User: An arginine on a loop of my target, a DUF4911 domain-containing protein from Janthinobacterium, meets both CDR1 and CDR3 of a nanobody. How do the two proteins fit together?

Target: MEPLSRLPARQHQVSHHSHARHHQSRLPTFLMHITVDKACLAELRQLVVKTCGSMLSFMRVEAIEHAERMKVWLCVTEPALRLTMDAVMRLLPAAEFGRISERKGA

Starting nanobody: EVQLVESGGGLVQPGGSLTLSCAASGSVSSIDNMAWYRQAPGKKRELVAGIFILGLIVYMDSVKGRFTISRDNAKNSVYLQMNSLRAEDTAVYYCAASDTNHPDWKYWGQGTLVTVSS

The two are predicted to dock like this:
């Protein structure tokens, strides 16, 4: 894999991002990533969508470690950070959180 | 380059307390998030508690109310106060840190063993 850390330009969530035209697009957004085993990806996706709703700008998925693990990058507004972390800690305790960083406002 | 060194592990009876410490050294000004993970034999490593940007603190459900994570930025250290310990808390505890240049927990300590046993 190329050095993919901090490379937001490879986003694949165009449909969610391009149609959002309400308050979330003007608020500061944050990049959060979560690594799960491949078998947990579907559950994580459902959890993120249900938890974040309109607070989610995009979600990207990258296979790592010979496709045994999935790195998921989320771009969300600040309230979604706590909500997502709490839900993942409760429902997917083997998931690993990565760094959280602020992006410039969208 | 950042080095993380854990200390404070040991043998304790159920209901007891321990304080784990993790001291960071090296290029510490770039560290933004710190956490405690643990791994029991035959189990996957799991996040116990994390201290993130914006003052965000999280705990796994089974330790809420019993464990407290804290950070001393002047000492570049993170702590885990563990109270009301249970046999299920037995594990090697690892300190982890991320920096502004890497998306993952890049830095990990060697671990400190906590054994909760009567």
């Amino acid at each position: 894999m190329e050095p993919l850390s901090r490379l937001p330009a490879r986003q694949h969530q165009v449909s969610h991002h391009s149609h959002a035209r309400h308050h979330q697009s003007r608020l500061p957004t944050f990049l959060m990533h979560i690594t799960v085993d491949k078998a947990c990806l579907a559950e994580l996706r459902q959890l993120v969508v249900k938890t974040c709703g309109s607070m989610l700008s995009f979600m990207r998925v990258e296979a790592i470690e010979h496709a045994e693990r999935m790195k998921v990058w989320l771009c969300v507004t600040e309230p979604a950070l706590r909500l997502t972390m709490d839900a993942v800690m409760r429902l997917l305790p083997a998931a690993e959180f990565g760094r959280i960083s602020e992006r410039k406002g969208a | 380059e950042v080095q993380l060194v854990e200390s404070g592990g040991g043998l304790v009876q159920p209901g007891g307390s321990l304080t784990l410490s993790c001291a960071a050294s090296g290029s510490v000004s770039s560290i933004d998030n710190m956490a405690w993970y643990r791994q029991a034999p035959g189990k996957k490593r799991e996040l116990v508690a994390g201290i993130f940007i914006l003052g965000l603190i999280v705990y796994m459900d089974s330790v809420k109310g019993r464990f407290t994570i804290s950070r001393d930025n002047a000492k570049n250290s993170v702590y885990l106060q563990m109270n009301s310990l249970r046999a299920e808390d037995t594990a090697v505890y690892y300190c982890a840190a991320s920096d502004t240049n890497h998306p993952d927990w890049k830095y990990w300590g060697q671990g400190t063993l906590v054994t909760v046993s009567s």

Expert: All structures and binding outcomes here are computed, not measured. Numbering runs sequentially along each chain, not by an antibody scheme. That arginine, target Arg99, forms a salt bridge with binder Asp32 and hydrogen bonds with the CDR3 backbone. The binder's CDR2 rests on a largely hydrophobic patch that includes target Phe30, Leu81, Met85 and Ile100.

User: Call the best design so far the parent. In the first trial, what does changing binder Asn33 to Ile do to binding?

Expert: The predicted effect is negative. Asn33 in CDR1 only grazes target Arg99 and Ile100, yet with Ile the nanobody has no reliable placement. Such light contacts don't explain the loss.

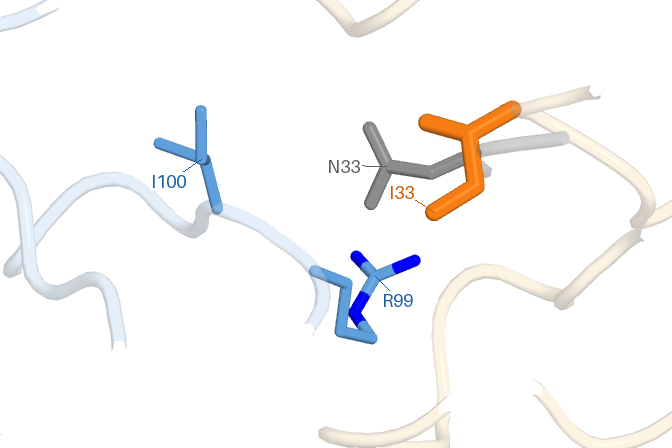
Binder Asn33 to Ile near target Arg99 and Ile100, with the old side chain gray, the new one orange and target residues blue. Only one of the repeated predictions is pictured each time, with dashes for its possible hydrogen bonds; a bond that most other predictions lack is treated as absent in the text.

User: Do binder Asp32 to Gln and Leu56 to Glu together strengthen, weaken or preserve binding?

Expert: They weaken it greatly, by this estimate. In the parent, Asp32 pairs with target Arg99 and Leu56 in CDR2 leans on target Leu81. The variant has no dependable pose, and losing either the charge pair or the hydrophobic contact could be responsible.

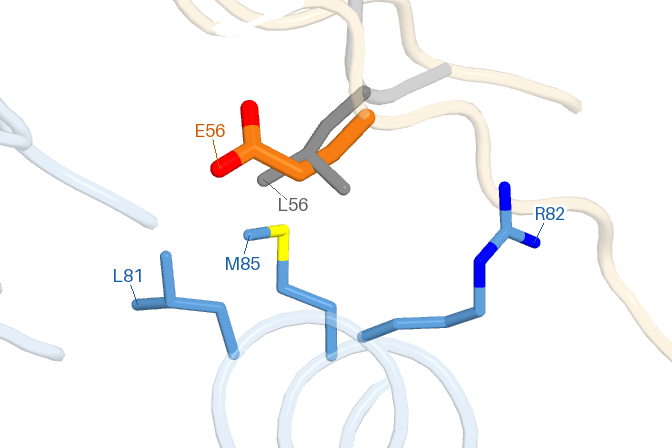
Binder Leu56 to Glu beside target Leu81, Arg82 and Met85.

User: Compared with the parent, does binder Leu54 to Arg improve binding?

Expert: Yes, predicted binding improves, and this becomes the parent. Arg keeps this CDR2 position's packing against target Phe30 and Glu78 and adds a salt bridge to Glu78. Its hydrocarbon stem and charged tip probably suit that mixed surface. Elsewhere, binder Ile53 reaches target Glu102 and binder Asp61 pairs with target Arg90, though binder Lys44 nears the like-charged target Arg69.

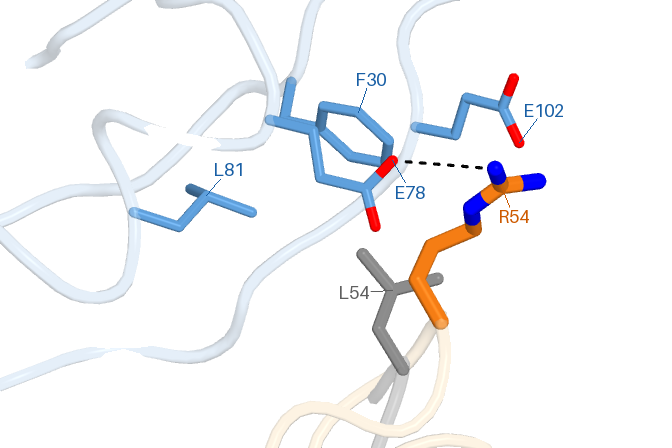
Binder Leu54 to Arg among target Phe30, Glu78, Leu81 and Glu102.

User: Is the binder's Asp32 to Trp variant worse than the parent?

Expert: Yes, it is predicted to be far worse. A bulky, neutral ring cannot replace the salt bridge to target Arg99, which may be why no convincing complex emerges.

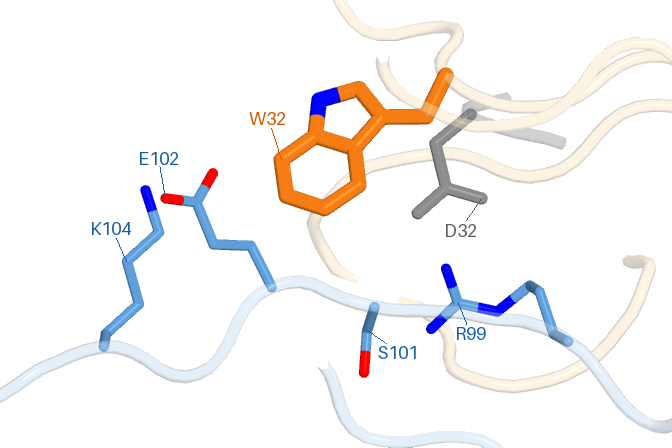
Binder Asp32 to Trp near target Arg99, Ser101 and Glu102.

User: What's the effect of binder Val28 to Thr with Leu56 to Ile?

Expert: Negative, as modelled. Position 28 in CDR1 makes no lasting target contact either way. Ile56 touches target Leu81 as well as Arg82, which Leu56 contacts in this parent, but binder Ile53 loses target Glu102 and binder Trp105 loses target Gly98. The mixed shifts implicate neither change alone.

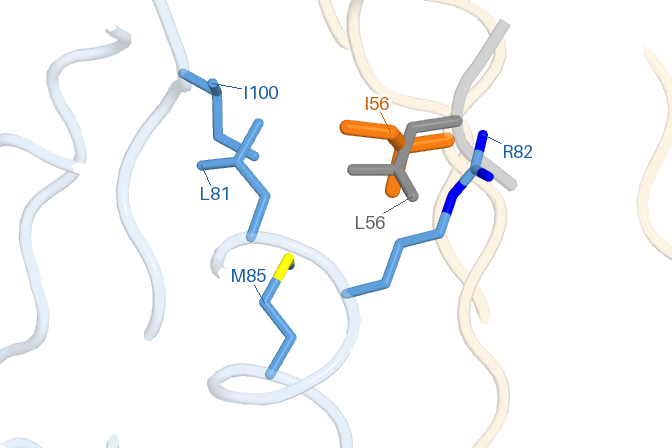
Binder Leu56 to Ile beside target Leu81, Arg82 and Met85.

User: What is your best estimate for binder Arg54 to Tyr: stronger, weaker or preserved binding?

Expert: Much weaker, by this estimate, with no trustworthy pose. Tyr could in principle pack against target Phe30 as Arg does, but it cannot form the salt bridge to target Glu78, and its rigid ring may fit poorly.

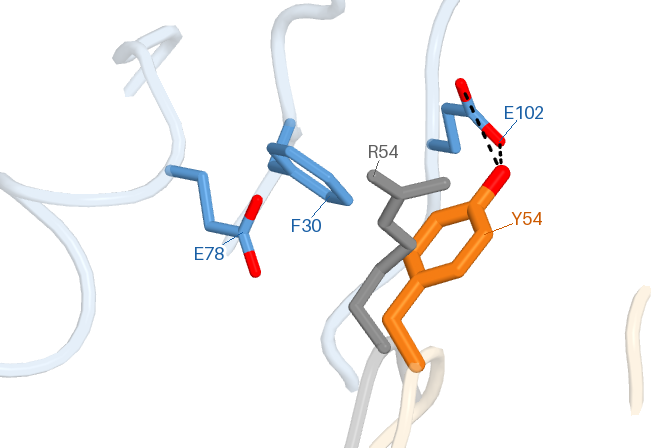
Binder Arg54 to Tyr with target Phe30, Glu78 and Glu102.

User: Does binder Asp99 to Glu improve on the parent?

Expert: No, predicted binding declines. Either acid at this CDR3 position just brushes target Arg99. Farther off, binder Asp61 trades its salt bridge with target Arg90 for simple packing, but nothing local explains the decline.

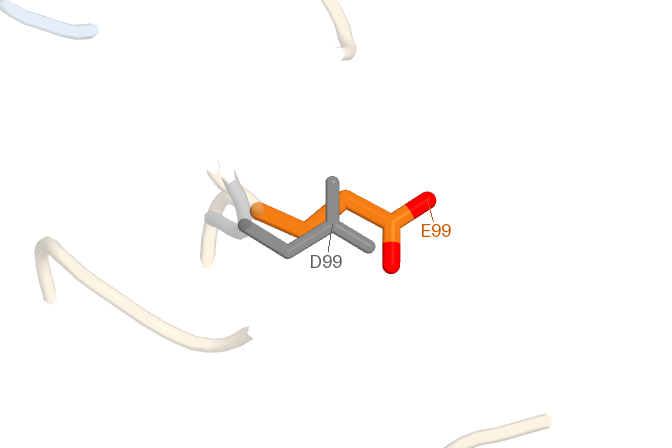
Binder Asp99 to Glu, with no target residue close enough to draw.

User: Is binding worse with binder Phe52 to Met and Ile53 to Tyr?

Expert: Yes, far worse in the prediction. In the parent's CDR2, Phe52 sits against target Met85 and Ile100, and Ile53 against target Phe30, Ile100, Ser101 and Glu102. The variant cannot be placed with confidence, suggesting that shape matters at one or both positions.

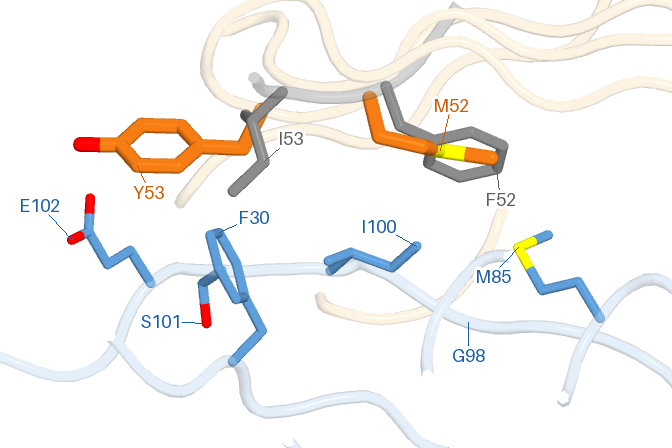
Binder Phe52 to Met and Ile53 to Tyr near target Phe30, Met85 and Ile100.

User: What's the effect of binder Ser98 to Thr with Pro103 to Asp?

Expert: Positive, as predicted, so both CDR3 changes join Arg54 in the parent. Thr98 lies against target Arg99, as Ser does. Asp103 keeps the backbone hydrogen bond to target His33, and adds packing on target Trp73 and a backbone-to-backbone bond with target Arg99. Binder Asp32 also gains packing on that arginine. These gains apparently outweigh losses elsewhere, including salt bridges to target Asp37 and Arg90, though neither change is tested alone.

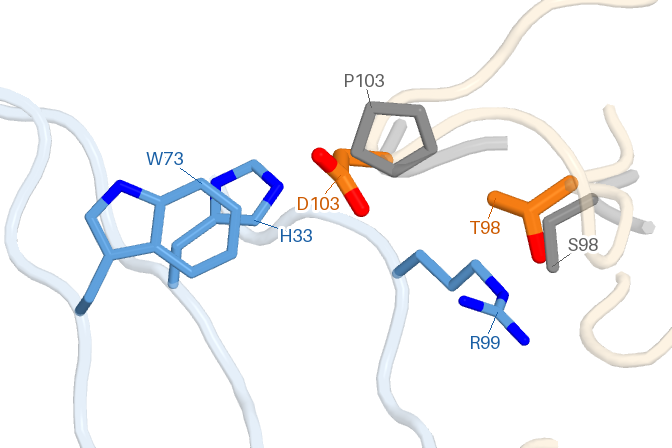
Binder Ser98 to Thr and Pro103 to Asp with target His33, Trp73 and Arg99.

User: Do binder Arg54 to Asn and Asp99 to Tyr strengthen, weaken or preserve binding?

Expert: They weaken it, by this estimate. Asn54 hydrogen bonds to target Glu78 but gives up the salt bridge and the packing on target Phe30. Tyr99 loses a backbone bond to target Arg99, and CDR3 loses contacts with target His33 and Trp73. Both changes may contribute.

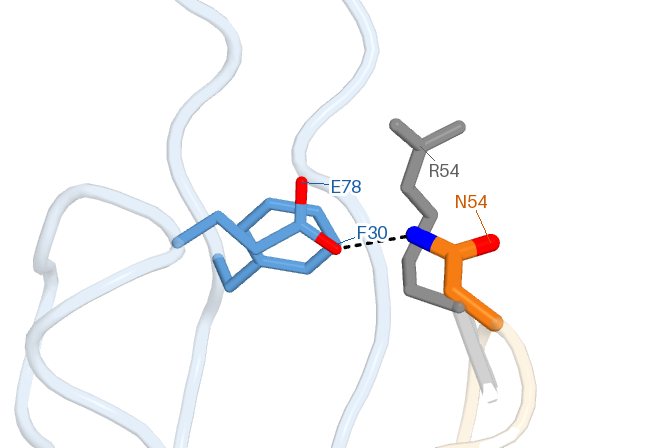
Binder Arg54 to Asn beside target Phe30 and Glu78.

User: Is binding improved by binder Asn33 to Trp with Asp103 to Thr?

Expert: No, computed binding falls sharply, and no reliable pose remains. In this parent, Asn33 bonds to the backbone of target Ile100, while Asp103 meets target His33, Trp73 and Arg99. Trp may be too large for its spot, but Thr could also disturb CDR3.

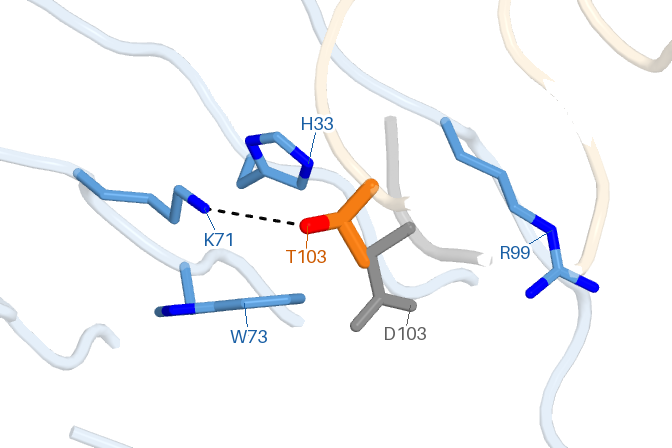
Binder Asp103 to Thr among target His33, Lys71, Trp73 and Arg99.

User: Does the trial of binder Tyr59 to Asp and Thr98 to Asp fare worse than the parent?

Expert: Yes, predicted binding is far worse. Position 59 in CDR2 only skims target Met89 either way. Asp98 gains a salt bridge to target Arg99, but binder Asp32 loses its packing there, and binder Ile53 loses target Glu102. The acids at 32 and 98 might compete for one arginine, though removing Tyr59 could matter too.

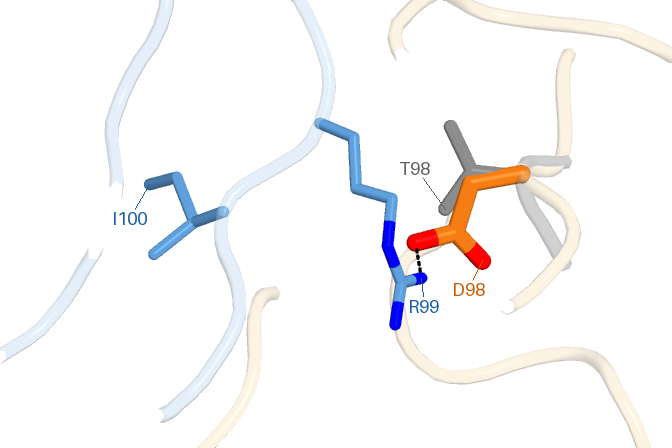
Binder Thr98 to Asp near target Arg99 and Ile100.

User: What's the effect of binder Thr98 to Gln with Asp103 to Gln?

Expert: Strongly negative, as modelled. Gln98 stays against target Arg99 and adds a hydrogen bond to the backbone of target Gly98, while Gln103 keeps the contacts Asp makes. The contacts leave this drop unexplained.

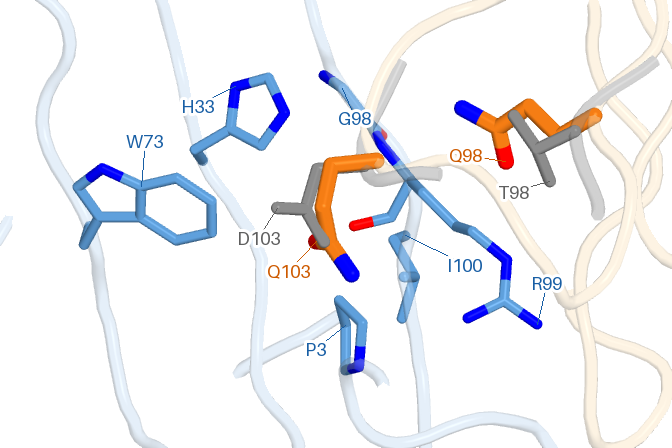
Binder Thr98 to Gln and Asp103 to Gln with target His33, Trp73, Gly98 and Arg99.

User: Would you expect binder Thr98 to Pro to strengthen, weaken or preserve binding?

Expert: To weaken it, by this estimate. Pro still contacts target Arg99, but hydrogen bonds from binder Asp99 to that arginine and from binder Asp104 to target His33 disappear. Despite some new contacts nearby, proline's constrained backbone may bend CDR3 unfavorably.

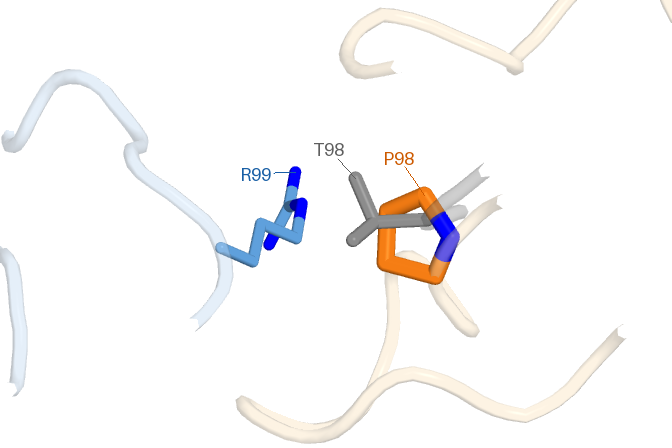
Binder Thr98 to Pro beside target Arg99.

User: Do binder Ile53 to Tyr and Tyr59 to Trp improve on the parent?

Expert: No, predicted binding declines steeply. Tyr53 gains a hydrogen bond to target Glu102 but leaves target Ile100 and Ser101, and binder Arg54 comes off target Phe30. Trp59 only grazes target Asp86 and Met89. Disrupted CDR2 packing is a plausible cause, although the changes aren't separated.

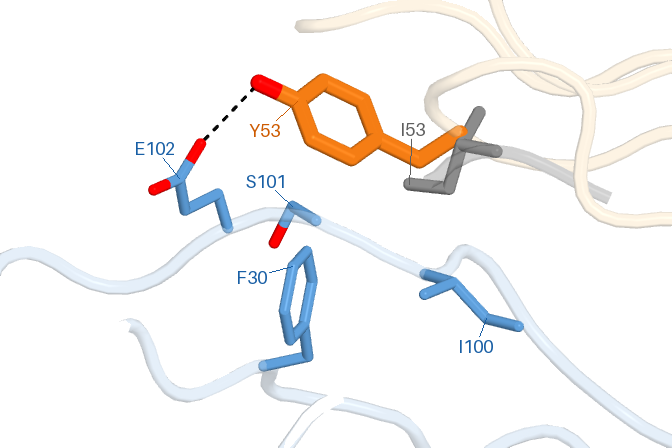
Binder Ile53 to Tyr among target Phe30, Ile100, Ser101 and Glu102.

User: Is the variant with binder Thr100 to Arg and Asp103 to Pro worse?

Expert: Yes, it is computed to be worse. Arg100 in CDR3 turns a glancing contact with target Arg99 into a backbone hydrogen bond. Pro103 keeps its backbone bond to that arginine but loses target Trp73, and neither it nor binder Asp104 now hydrogen bonds to target His33. Those losses may outweigh the gain.

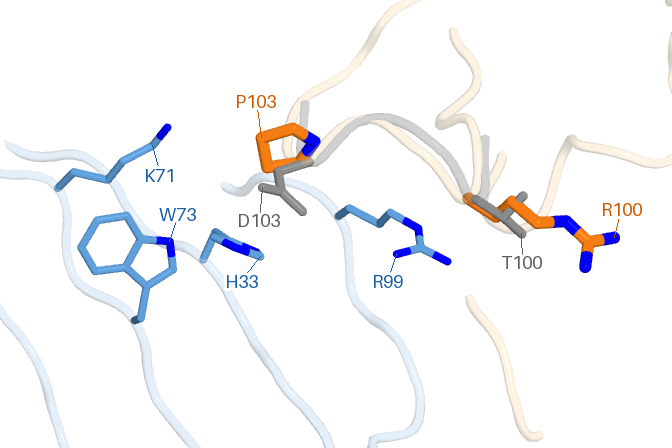
Binder Thr100 to Arg and Asp103 to Pro near target His33, Trp73 and Arg99.

User: What does binder Thr100 to Lys do to binding?

Expert: Neutral, in the prediction, so the parent stays. Both residues scarcely reach target Arg99, so this side chain probably contributes little.

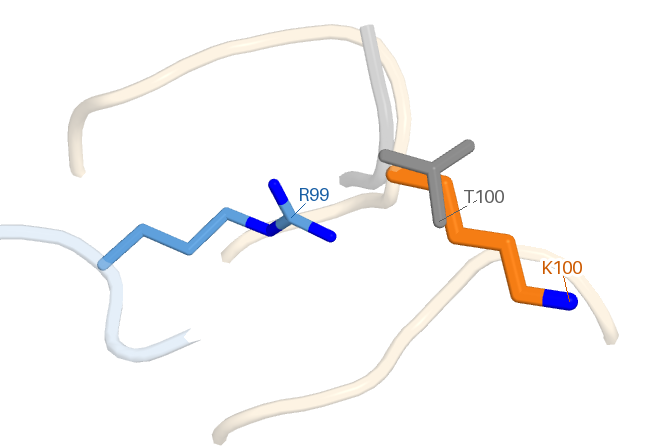
Binder Thr100 to Lys near target Arg99.

User: Does binder Thr98 to Lys strengthen, weaken or preserve binding?

Expert: It weakens it greatly, by this estimate. Lys keeps the contact with target Arg99 and bonds to the backbone of target Gly98. However, binder Asp32 loses its packing on the arginine, binder Asp99 its backbone bond there, and binder Asn33 its bond to target Ile100. A long, positive side chain probably crowds and repels the arginine.

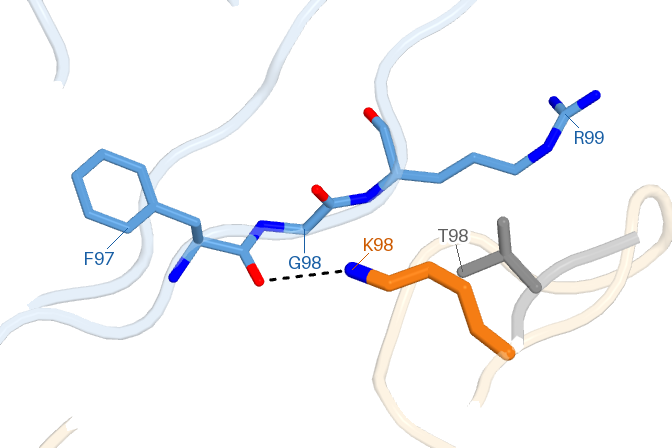
Binder Thr98 to Lys with target Phe97, Gly98 and Arg99.

User: Does binder Thr100 to Pro improve binding over the parent?

Expert: No, predicted binding is on a par, and the parent is kept. Pro, like Thr, makes only marginal contact with target Arg99, which again suggests a tolerant position.

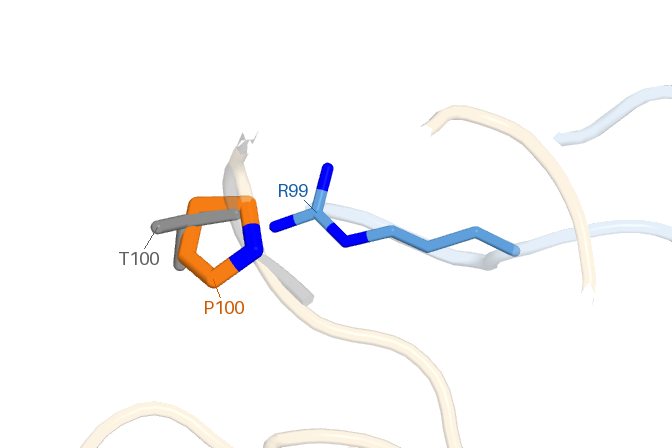
Binder Thr100 to Pro near target Arg99.

User: Which design is best overall?

Expert: The one carrying Leu54 to Arg, Ser98 to Thr and Pro103 to Asp. It is predicted to bind far better than the start, with moderate confidence in its modelled interface.

Final nanobody: EVQLVESGGGLVQPGGSLTLSCAASGSVSSIDNMAWYRQAPGKKRELVAGIFIRGLIVYMDSVKGRFTISRDNAKNSVYLQMNSLRAEDTAVYYCAATDTNHDDWKYWGQGTLVTVSS

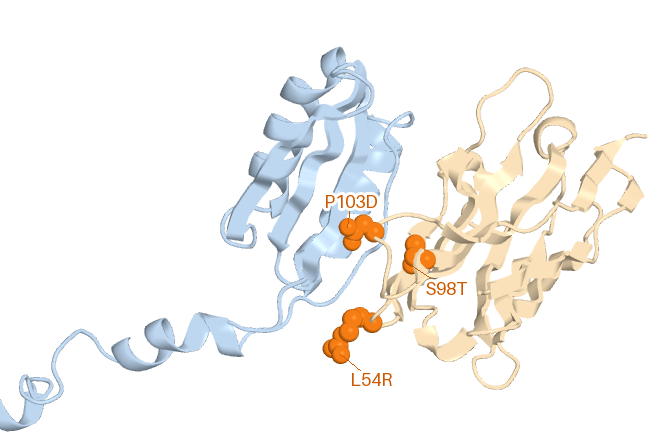
The whole final complex, with the target pale blue, the binder pale orange and side chains that differ from the start as orange spheres.

User: What does this target want from a binder?

Expert: Around target Arg99, the predictions favor an acid at binder position 32 and small, neutral, polar side chains at 33 and 98. They favor binder Asp103, in combination with Thr98, lying against target His33 and Trp73, next to binder Asp104 and its salt bridge with target Lys71.

In CDR2 they favor Phe52, Ile53 and Leu56 covering the hydrophobic patch, with Arg54 both touching target Phe30 and pairing with target Glu78. Binder position 100 accepts Lys or Pro without predicted gain.

They disfavor Trp at binder position 32, Ile at 33, Tyr at 54, Glu at 99, and Lys or Pro at 98. Combinations placing Tyr at 53 or Glu at 56 also fare poorly. An extra hydrogen bond or salt bridge is not enough by itself, and the predictions tend to favor one that leaves the neighboring packing intact.